Side-chain changes in a minibinder designed against a Nocardioides ester cyclase

The target was an ester cyclase from an unclassified Nocardioides, possibly a single domain of it.

Target sequence: MSSYDATAVAESIATRLWTKHDRDAIGEIFADDVVYRDVAWDYTLTGHAGVLGYVDKVLGGIPDFTETIEDVLDVRPGTVVARWRYAGTFTSDRITKAFDLPGTSVITVREDGLVSSNVDYYSADAFLAALDWVYPTVESLAGRER

Starting binder sequence: SEEKVPVSPKSYHNIAYLAMALWFASPAKPESSIKRLISVIEEIEIDNKELRNKLQYIKDELENNPDADYDELFELALDILEKV

In silico complex, binder last:
Amino acid sequence: MSSYDATAVAESIATRLWTKHDRDAIGEIFADDVVYRDVAWDYTLTGHAGVLGYVDKVLGGIPDFTETIEDVLDVRPGTVVARWRYAGTFTSDRITKAFDLPGTSVITVREDGLVSSNVDYYSADAFLAALDWVYPTVESLAGRER
Amino acid sequence: SEEKVPVSPKSYHNIAYLAMALWFASPAKPESSIKRLISVIEEIEIDNKELRNKLQYIKDELENNPDADYDELFELALDILEKV
């Protein structure tokens, strides 16, 4: 049985990585070969560089991004489930829209306390809706004007 | 979001979902992300000459400029989608 604090693990990801944007924490949170998957957008990142590149992309579009833990389940040795909210203001040349939405992570923790896997589950549809992320009717796709 | 979508929900979600998914994927796969987005745009019948010229500019940059700024070109492609 691993000797880790499930809440501390989840809070390190939410607070140190996503909310405080502390790049130097990457090696204190994640194994060198971490697998970080986002199910909503169907992509997978590997290693510290992969995770940091993703964080950089998100913060580039959402500079005030936060993740806040709502609940943590210590499911079994090496497995933590965190229920959280992610919030911020998506800012681009085209839109500026605030959001605050729920999500869940399944986190795999090694015996040394480092995260080897993180899988984020949340609704892509909810995110698109919160941003009013639409493209106007294209006649060939819609069959007629709206 | 039943009342704010000007196109059918199925059509709207497919394009918007793909564009956002590619936006998130672009740091890891910058060239393939922009090329896939271009492929989606090319399936749209674009009547606007300015937008067609912008699309051609993006394609020319991808083909001819080894130092192309993929992030910049991706944002230009999103602008085309908004305006079609």

All structures and binding effects described here were computed, and none was measured.

Trial 1 changed the binder's lysine 10 to glutamate, in helix 1, and isoleucine 38 to lysine, in helix 2. Neither had assignable contacts, because the starting binder could not be placed reliably on the target. The modelled interaction became far stronger, and both changes were kept. Neither new residue touched the target consistently, so contacts did not explain the gain, and neither change could be credited alone.

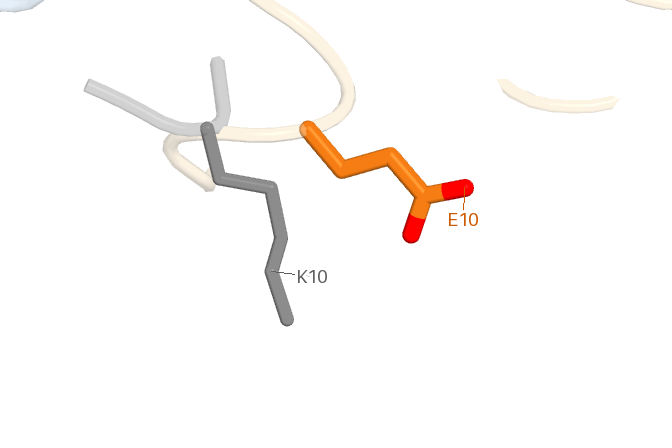
Lysine 10 to glutamate, with no target residue near enough to draw; close-ups show the old side chain in gray, the new one in orange and target residues in blue. Here and below, any dashes link polar atoms that lie close in one sampled model; the text counts only contacts that most of the models share.

In trial 2, glutamate 82 to proline replaced a helix 4 residue that formed a salt bridge with the target's Arg94. This was predicted to be harmless, but like other neutral changes it was not carried forward. Pro82 made no lasting contact, suggesting that this bridge near the binder's end was dispensable.

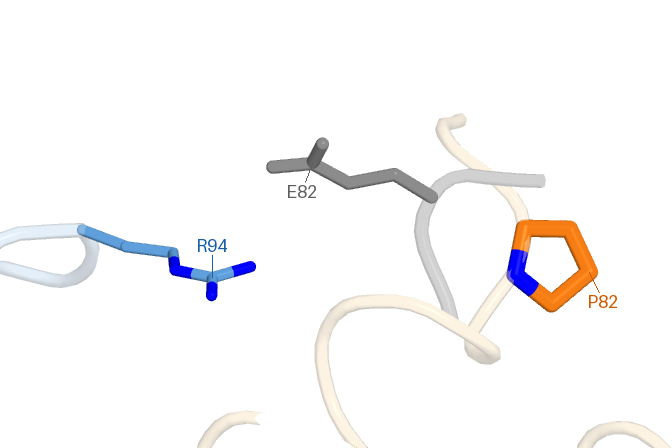
Glutamate 82 to proline, with the target's Arg94.

Trial 3 changed alanine 19 to lysine in helix 1, where the alanine rested against the target's Trp133. A large predicted loss followed. Lys19 still touched Trp133 but lay near the target's positively charged Arg94. The binder shifted, and its Val7 and Tyr12 lost contacts along the target's Trp133 to Tyr135. Charge repulsion and added bulk were plausible causes.

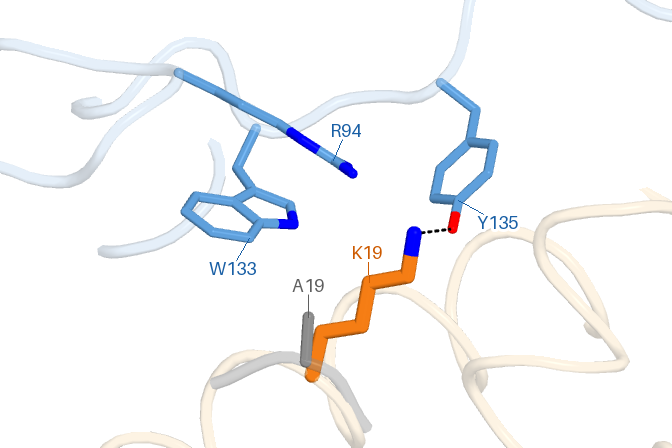
Alanine 19 to lysine, with the target's Arg94, Trp133 and Tyr135.

Trial 4, leucine 78 to proline, altered a helix 4 residue nestled against the target's Arg94, Ile95 and Trp133. The modelled interface deteriorated. Pro78 reached only Arg94, and the binder's Glu75 lost its hydrogen bond and salt bridge to that arginine. Proline probably both removed useful hydrophobic packing and distorted the helix.

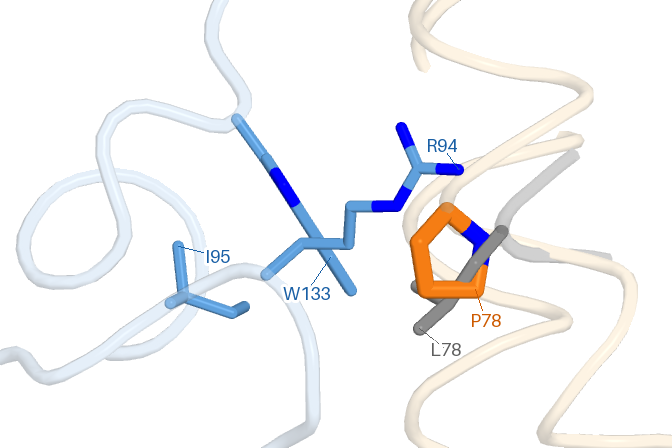
Leucine 78 to proline, with the target's Arg94, Ile95 and Trp133.

One turn further along, trial 5 changed leucine 81 to threonine at another contact with the target's Trp133. The modelled interaction was about as strong as before. Thr81 maintained the contact, so a smaller, partly polar side chain apparently sufficed.

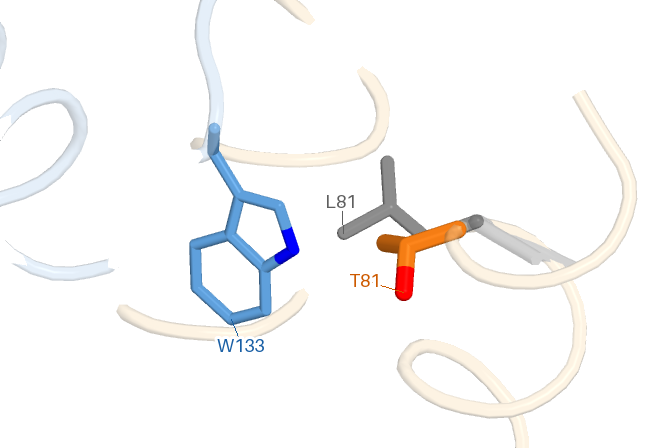
Leucine 81 to threonine, with the target's Trp133.

Trial 6 combined alanine 19 to serine with alanine 28 to leucine. These helix 1 alanines touched the target's Trp133 and Tyr43, respectively. Together the changes were predicted to be harmless, and each new residue kept the same partner. Being small and uncharged, serine probably fitted where lysine had not.

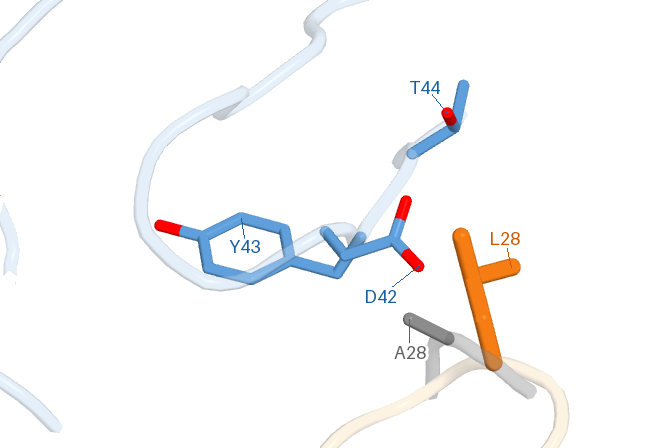
Alanine 28 to leucine, with the target's Asp42, Tyr43 and Thr44.

Trial 7 changed serine 1 to asparagine at the binder's N-terminus, which lay against the target's Glu145. There was no predicted gain or loss. Asn1 had no stable partner, implying that the terminal contact mattered little.

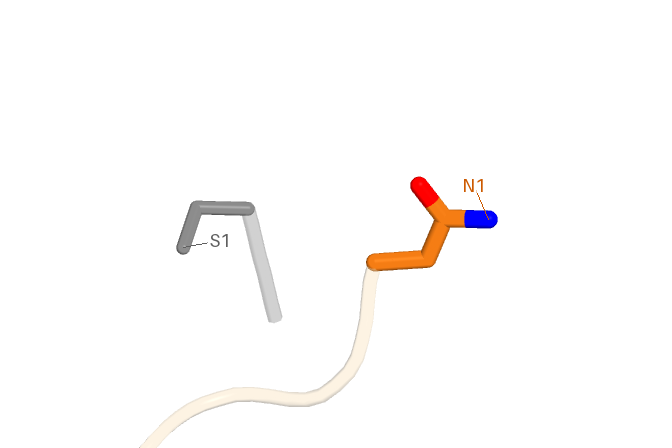
Serine 1 to asparagine, with the old binder superimposed on the new pose and no target residue near enough to draw.

Trial 8 paired tyrosine 17 to proline with leucine 81 to tryptophan. Tyr17, in helix 1, hydrogen-bonded to the backbone of the target's Ala40 and Trp41 and packed against its Trp41 and Ala124, while Leu81 touched the target's Trp133. The modelled interaction became far weaker. The binder moved, with Pro17 meeting the target's Leu128 and Tyr135 instead, and Trp81 remaining on Trp133. Proline could not supply tyrosine's hydrogen bonds and may have disrupted the helix, although the bulky tryptophan could also have contributed.

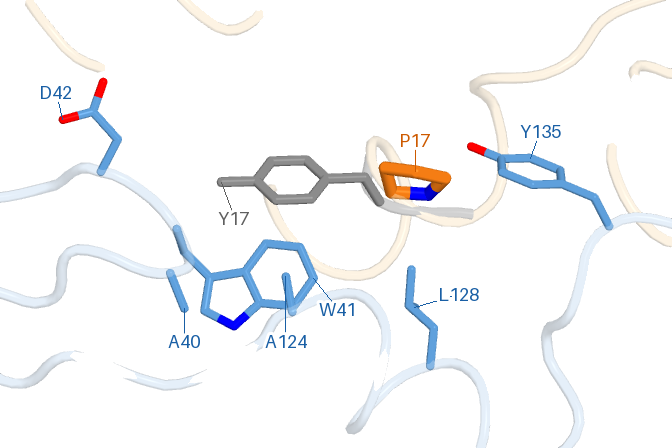
Tyrosine 17 to proline, with the target's Ala40, Trp41, Asp42, Ala124, Leu128 and Tyr135.

Trial 9 changed glutamate 75 to aspartate in helix 4. Glu75 made a salt bridge and a backbone hydrogen bond with the target's Arg94, and lay near its similarly charged Asp93. The modelled interface neither improved nor deteriorated. The shorter Asp75 kept only the hydrogen bond, so losing the attraction may have been offset by losing the repulsion.

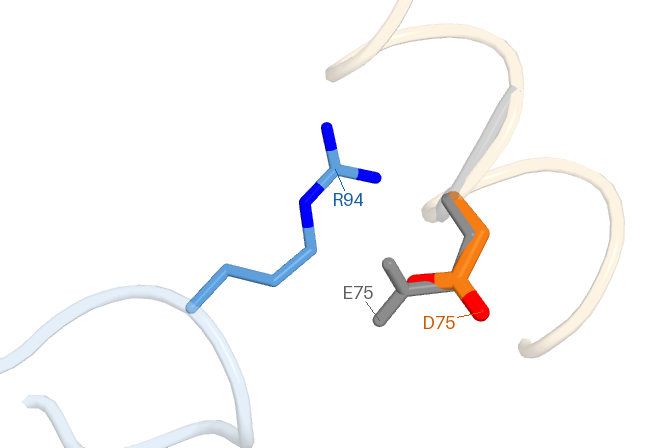
Glutamate 75 to aspartate, with the target's Arg94.

Trial 10, serine 1 to arginine, revisited the contact with the target's Glu145. It was predicted to be harmless. Despite its opposite charge, Arg1 formed no persistent salt bridge, perhaps because the chain end was mobile.

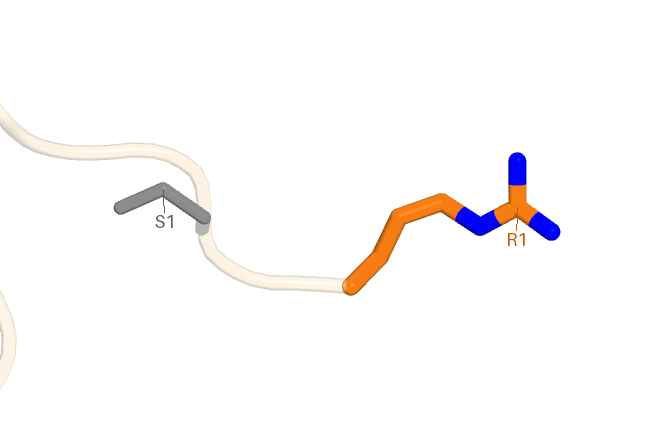
Serine 1 to arginine, with the old binder superimposed on the new pose and no target residue near enough to draw.

Trial 11 changed tyrosine 17 to methionine and tryptophan 23 to serine, both in helix 1. Tyr17 engaged the target's Ala40, Trp41 and Ala124. Trp23 packed against the target's Lys57, Val58, Gly61 and Phe90, with a backbone hydrogen bond to Lys57. The pair was predicted to be very harmful. Met17 packed against the target's Trp41, Ala124 and Leu128 without hydrogen bonding, and Ser23 only grazed Lys57 and Phe90. Two aromatic anchors had probably been weakened, though their shares could not be separated here.

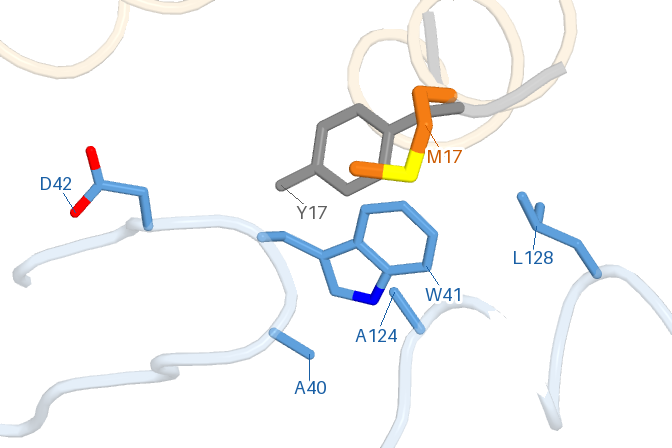
Tyrosine 17 to methionine, with the target's Ala40, Trp41, Asp42, Ala124 and Leu128.

In trial 12, alanine 28 to tryptophan enlarged the residue beside the target's Tyr43. The modelled interaction was essentially unchanged. Trp28 touched only that same tyrosine, suggesting room for bulk but little reward for it.

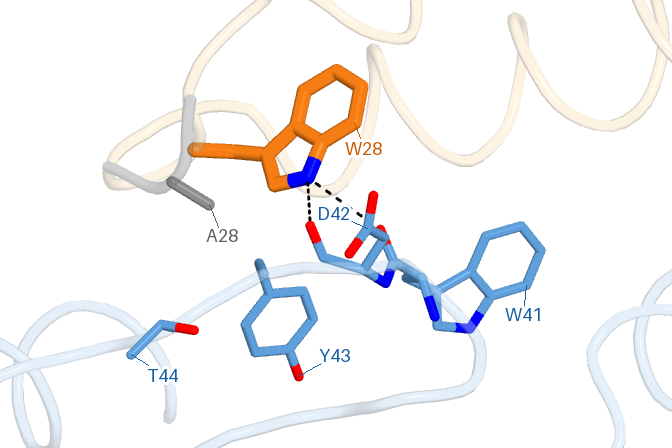
Alanine 28 to tryptophan, with the target's Trp41, Asp42, Tyr43 and Thr44.

Trial 13 changed tryptophan 23 to aspartate, replacing the ring that spanned the target's Lys57, Val58, Gly61 and Phe90. The result was a predicted loss. Asp23 touched only Phe90 and made no salt bridge with Lys57. A short, charged side chain seemed unable to cover this largely nonpolar patch.

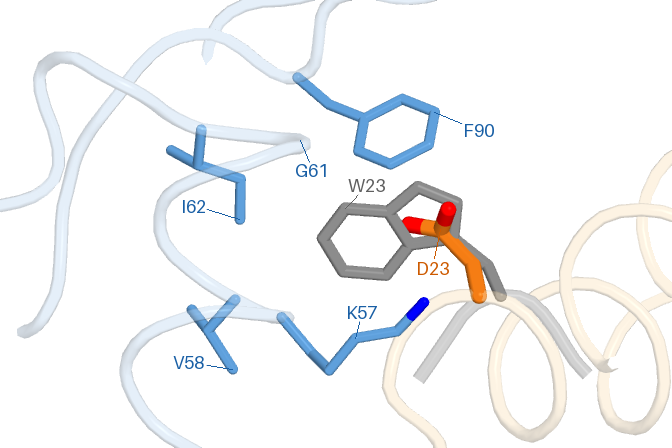
Tryptophan 23 to aspartate, with the target's Lys57, Val58, Gly61, Ile62 and Phe90.

Trial 14, lysine 49 to glutamate, reversed a charge in helix 3 that had no regular contact with the target. The modelled interface improved, and this became the best design so far. Glu49 also stayed clear of the target. Elsewhere, the binder's Phe24 gained the target's Phe127, its Pro27 moved from the target's Leu45 to Gly53 and Lys57, and its Trp23 lost the hydrogen bond to Lys57. How the distant change produced the gain was unclear.

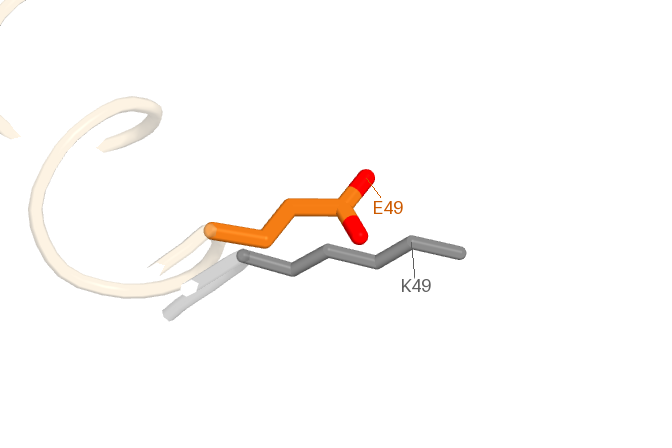
Lysine 49 to glutamate, with no target residue near enough to draw.

Trial 15 made the change of tryptophan 23 to serine on its own, where the ring still covered the target's Lys57, Val58, Gly61 and Phe90. The modelled interaction weakened. Ser23 retained only Phe90, and new contacts from the binder's Phe24 to the target's Ile62 and Phe90 did not compensate. Since aspartate had behaved similarly, lost ring packing was the likely common cause.

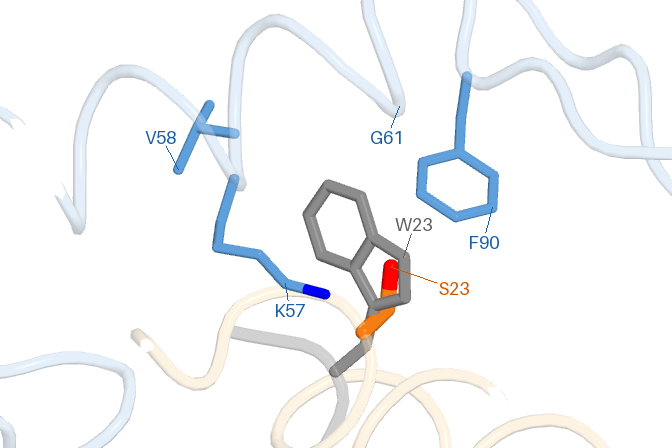
Tryptophan 23 to serine, with the target's Lys57, Val58, Gly61 and Phe90.

Trial 16 changed serine 26 to alanine in helix 1, where the serine hydrogen-bonded to the target's Lys57. This was predicted to be harmless. Ala26 merely brushed the lysine, so the bond was probably worth little, as is common when water can substitute.

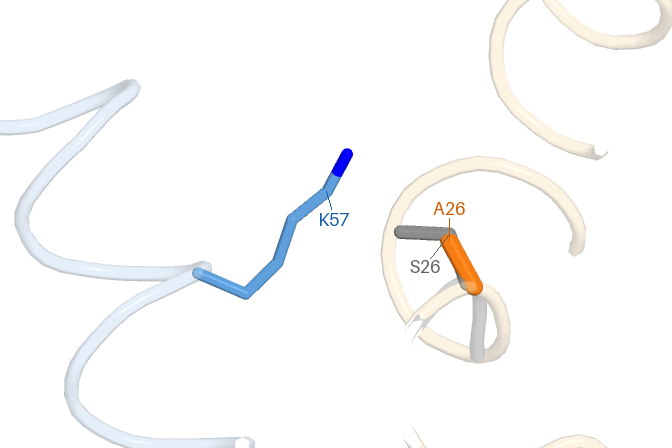
Serine 26 to alanine, with the target's Lys57.

In trial 17, proline 30 to aspartate altered the loop after helix 1, where the proline leaned on the target's Tyr43. The change was predicted to be helpful and was carried forward. Asp30 packed against the target's Tyr43 and Thr44 and hydrogen-bonded to the Thr44 backbone. The binder's Trp23, Ala25 and Pro27 also gained the target's Ile62, Tyr43 and Tyr54, respectively. A polar group able to pair with this strand's backbone probably helped seat the end of the helix.

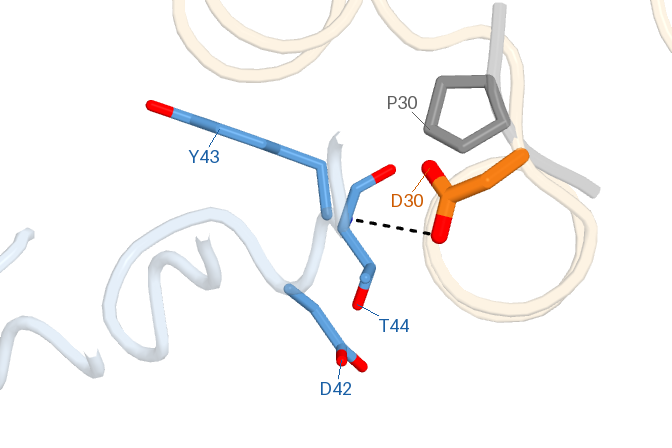
Proline 30 to aspartate, with the target's Asp42, Tyr43 and Thr44.

Trial 18 combined lysine 4 to glycine with alanine 28 to tyrosine. Lys4, in the N-terminal loop, sat near the target's like-charged Arg144, and Ala28 now touched the target's Tyr43 and Leu45. Relative to the best design so far, the modelled interface deteriorated. Gly4 made no steady contact. Tyr28 left Tyr43 to pack against the target's Leu45, Gly50 and Tyr54, hydrogen-bonding to the backbone of the latter two, and the new contacts of the binder's Trp23, Ala25 and Pro27 disappeared. Tyrosine may have disturbed the seating introduced with Asp30, but tryptophan had been tolerated earlier, and the glycine could equally have been responsible.

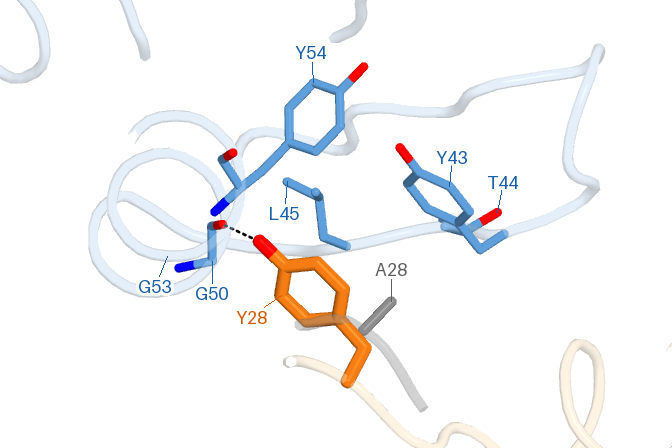
Alanine 28 to tyrosine, with the target's Tyr43, Thr44, Leu45, Gly50, Gly53 and Tyr54.

Trial 19 changed alanine 21 to aspartate in helix 1, at a glancing contact with the target's Trp41. It was predicted to be harmful. Asp21 also only skimmed Trp41, while the binder's Asp30 lost its Tyr43 contact and Thr44 hydrogen bond, and its Ala16 lost the target's Leu128. An unpaired charge beside the aromatic ring, or aspartate's poor suitability for helices, may have unsettled the packing.

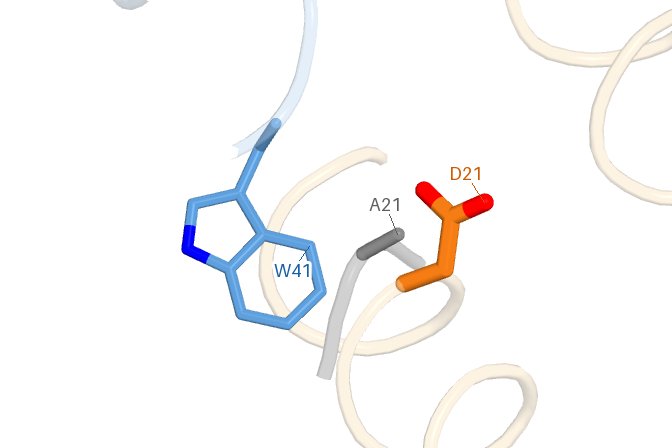
Alanine 21 to aspartate, with the target's Trp41.

The best design overall came from trial 17 and carried lysine 10 to glutamate, proline 30 to aspartate, isoleucine 38 to lysine and lysine 49 to glutamate. Its interface was confidently modelled, and its predicted interaction was far stronger than the starting binder's.

Final binder sequence: SEEKVPVSPESYHNIAYLAMALWFASPAKDESSIKRLKSVIEEIEIDNEELRNKLQYIKDELENNPDADYDELFELALDILEKV

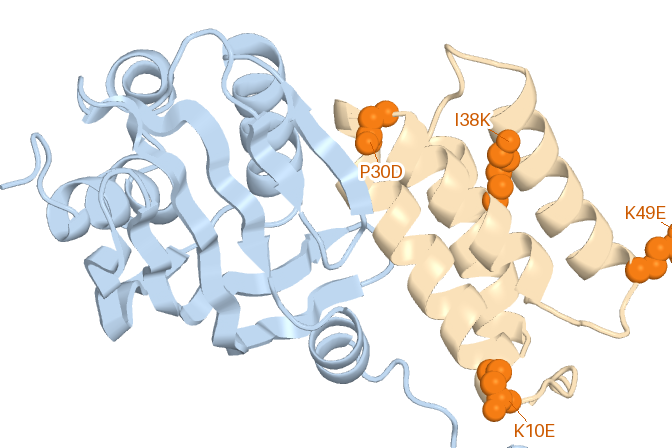
The final complex, with the target in pale blue, the binder in pale orange and side chains differing from the start as orange spheres.

Overall, the predictions favored a binder whose first helix laid large nonpolar side chains on the target's aromatic surface. The clearest preference was for the binder's Trp23, over the target's Lys57 to Ile62 region and Phe90. Tyr17, combining packing on the target's Trp41 with a hydrogen bond to its Ala40 backbone, also appeared important, though it was only replaced in paired changes. The binder's Tyr12, Met20 and Phe24 packed extensively but were not varied. Leucine suited binder position 78, against the target's Ile95 and Trp133, and aspartate suited position 30, beside the target's Thr44 backbone. Glu10, Lys38 and Glu49 were favored without direct contacts, the first two only as a pair.

The predictions also favored small, uncharged residues at binder positions 19 and 21. They argued against lysine at 19, aspartate at 21, short polar residues at 23 and proline at the helical contact 78 and probably at 17. Positions 1, 26, 75 and 82 accepted the substitutions tried, as did 81 with threonine, while extra bulk at 28 brought no predicted gain.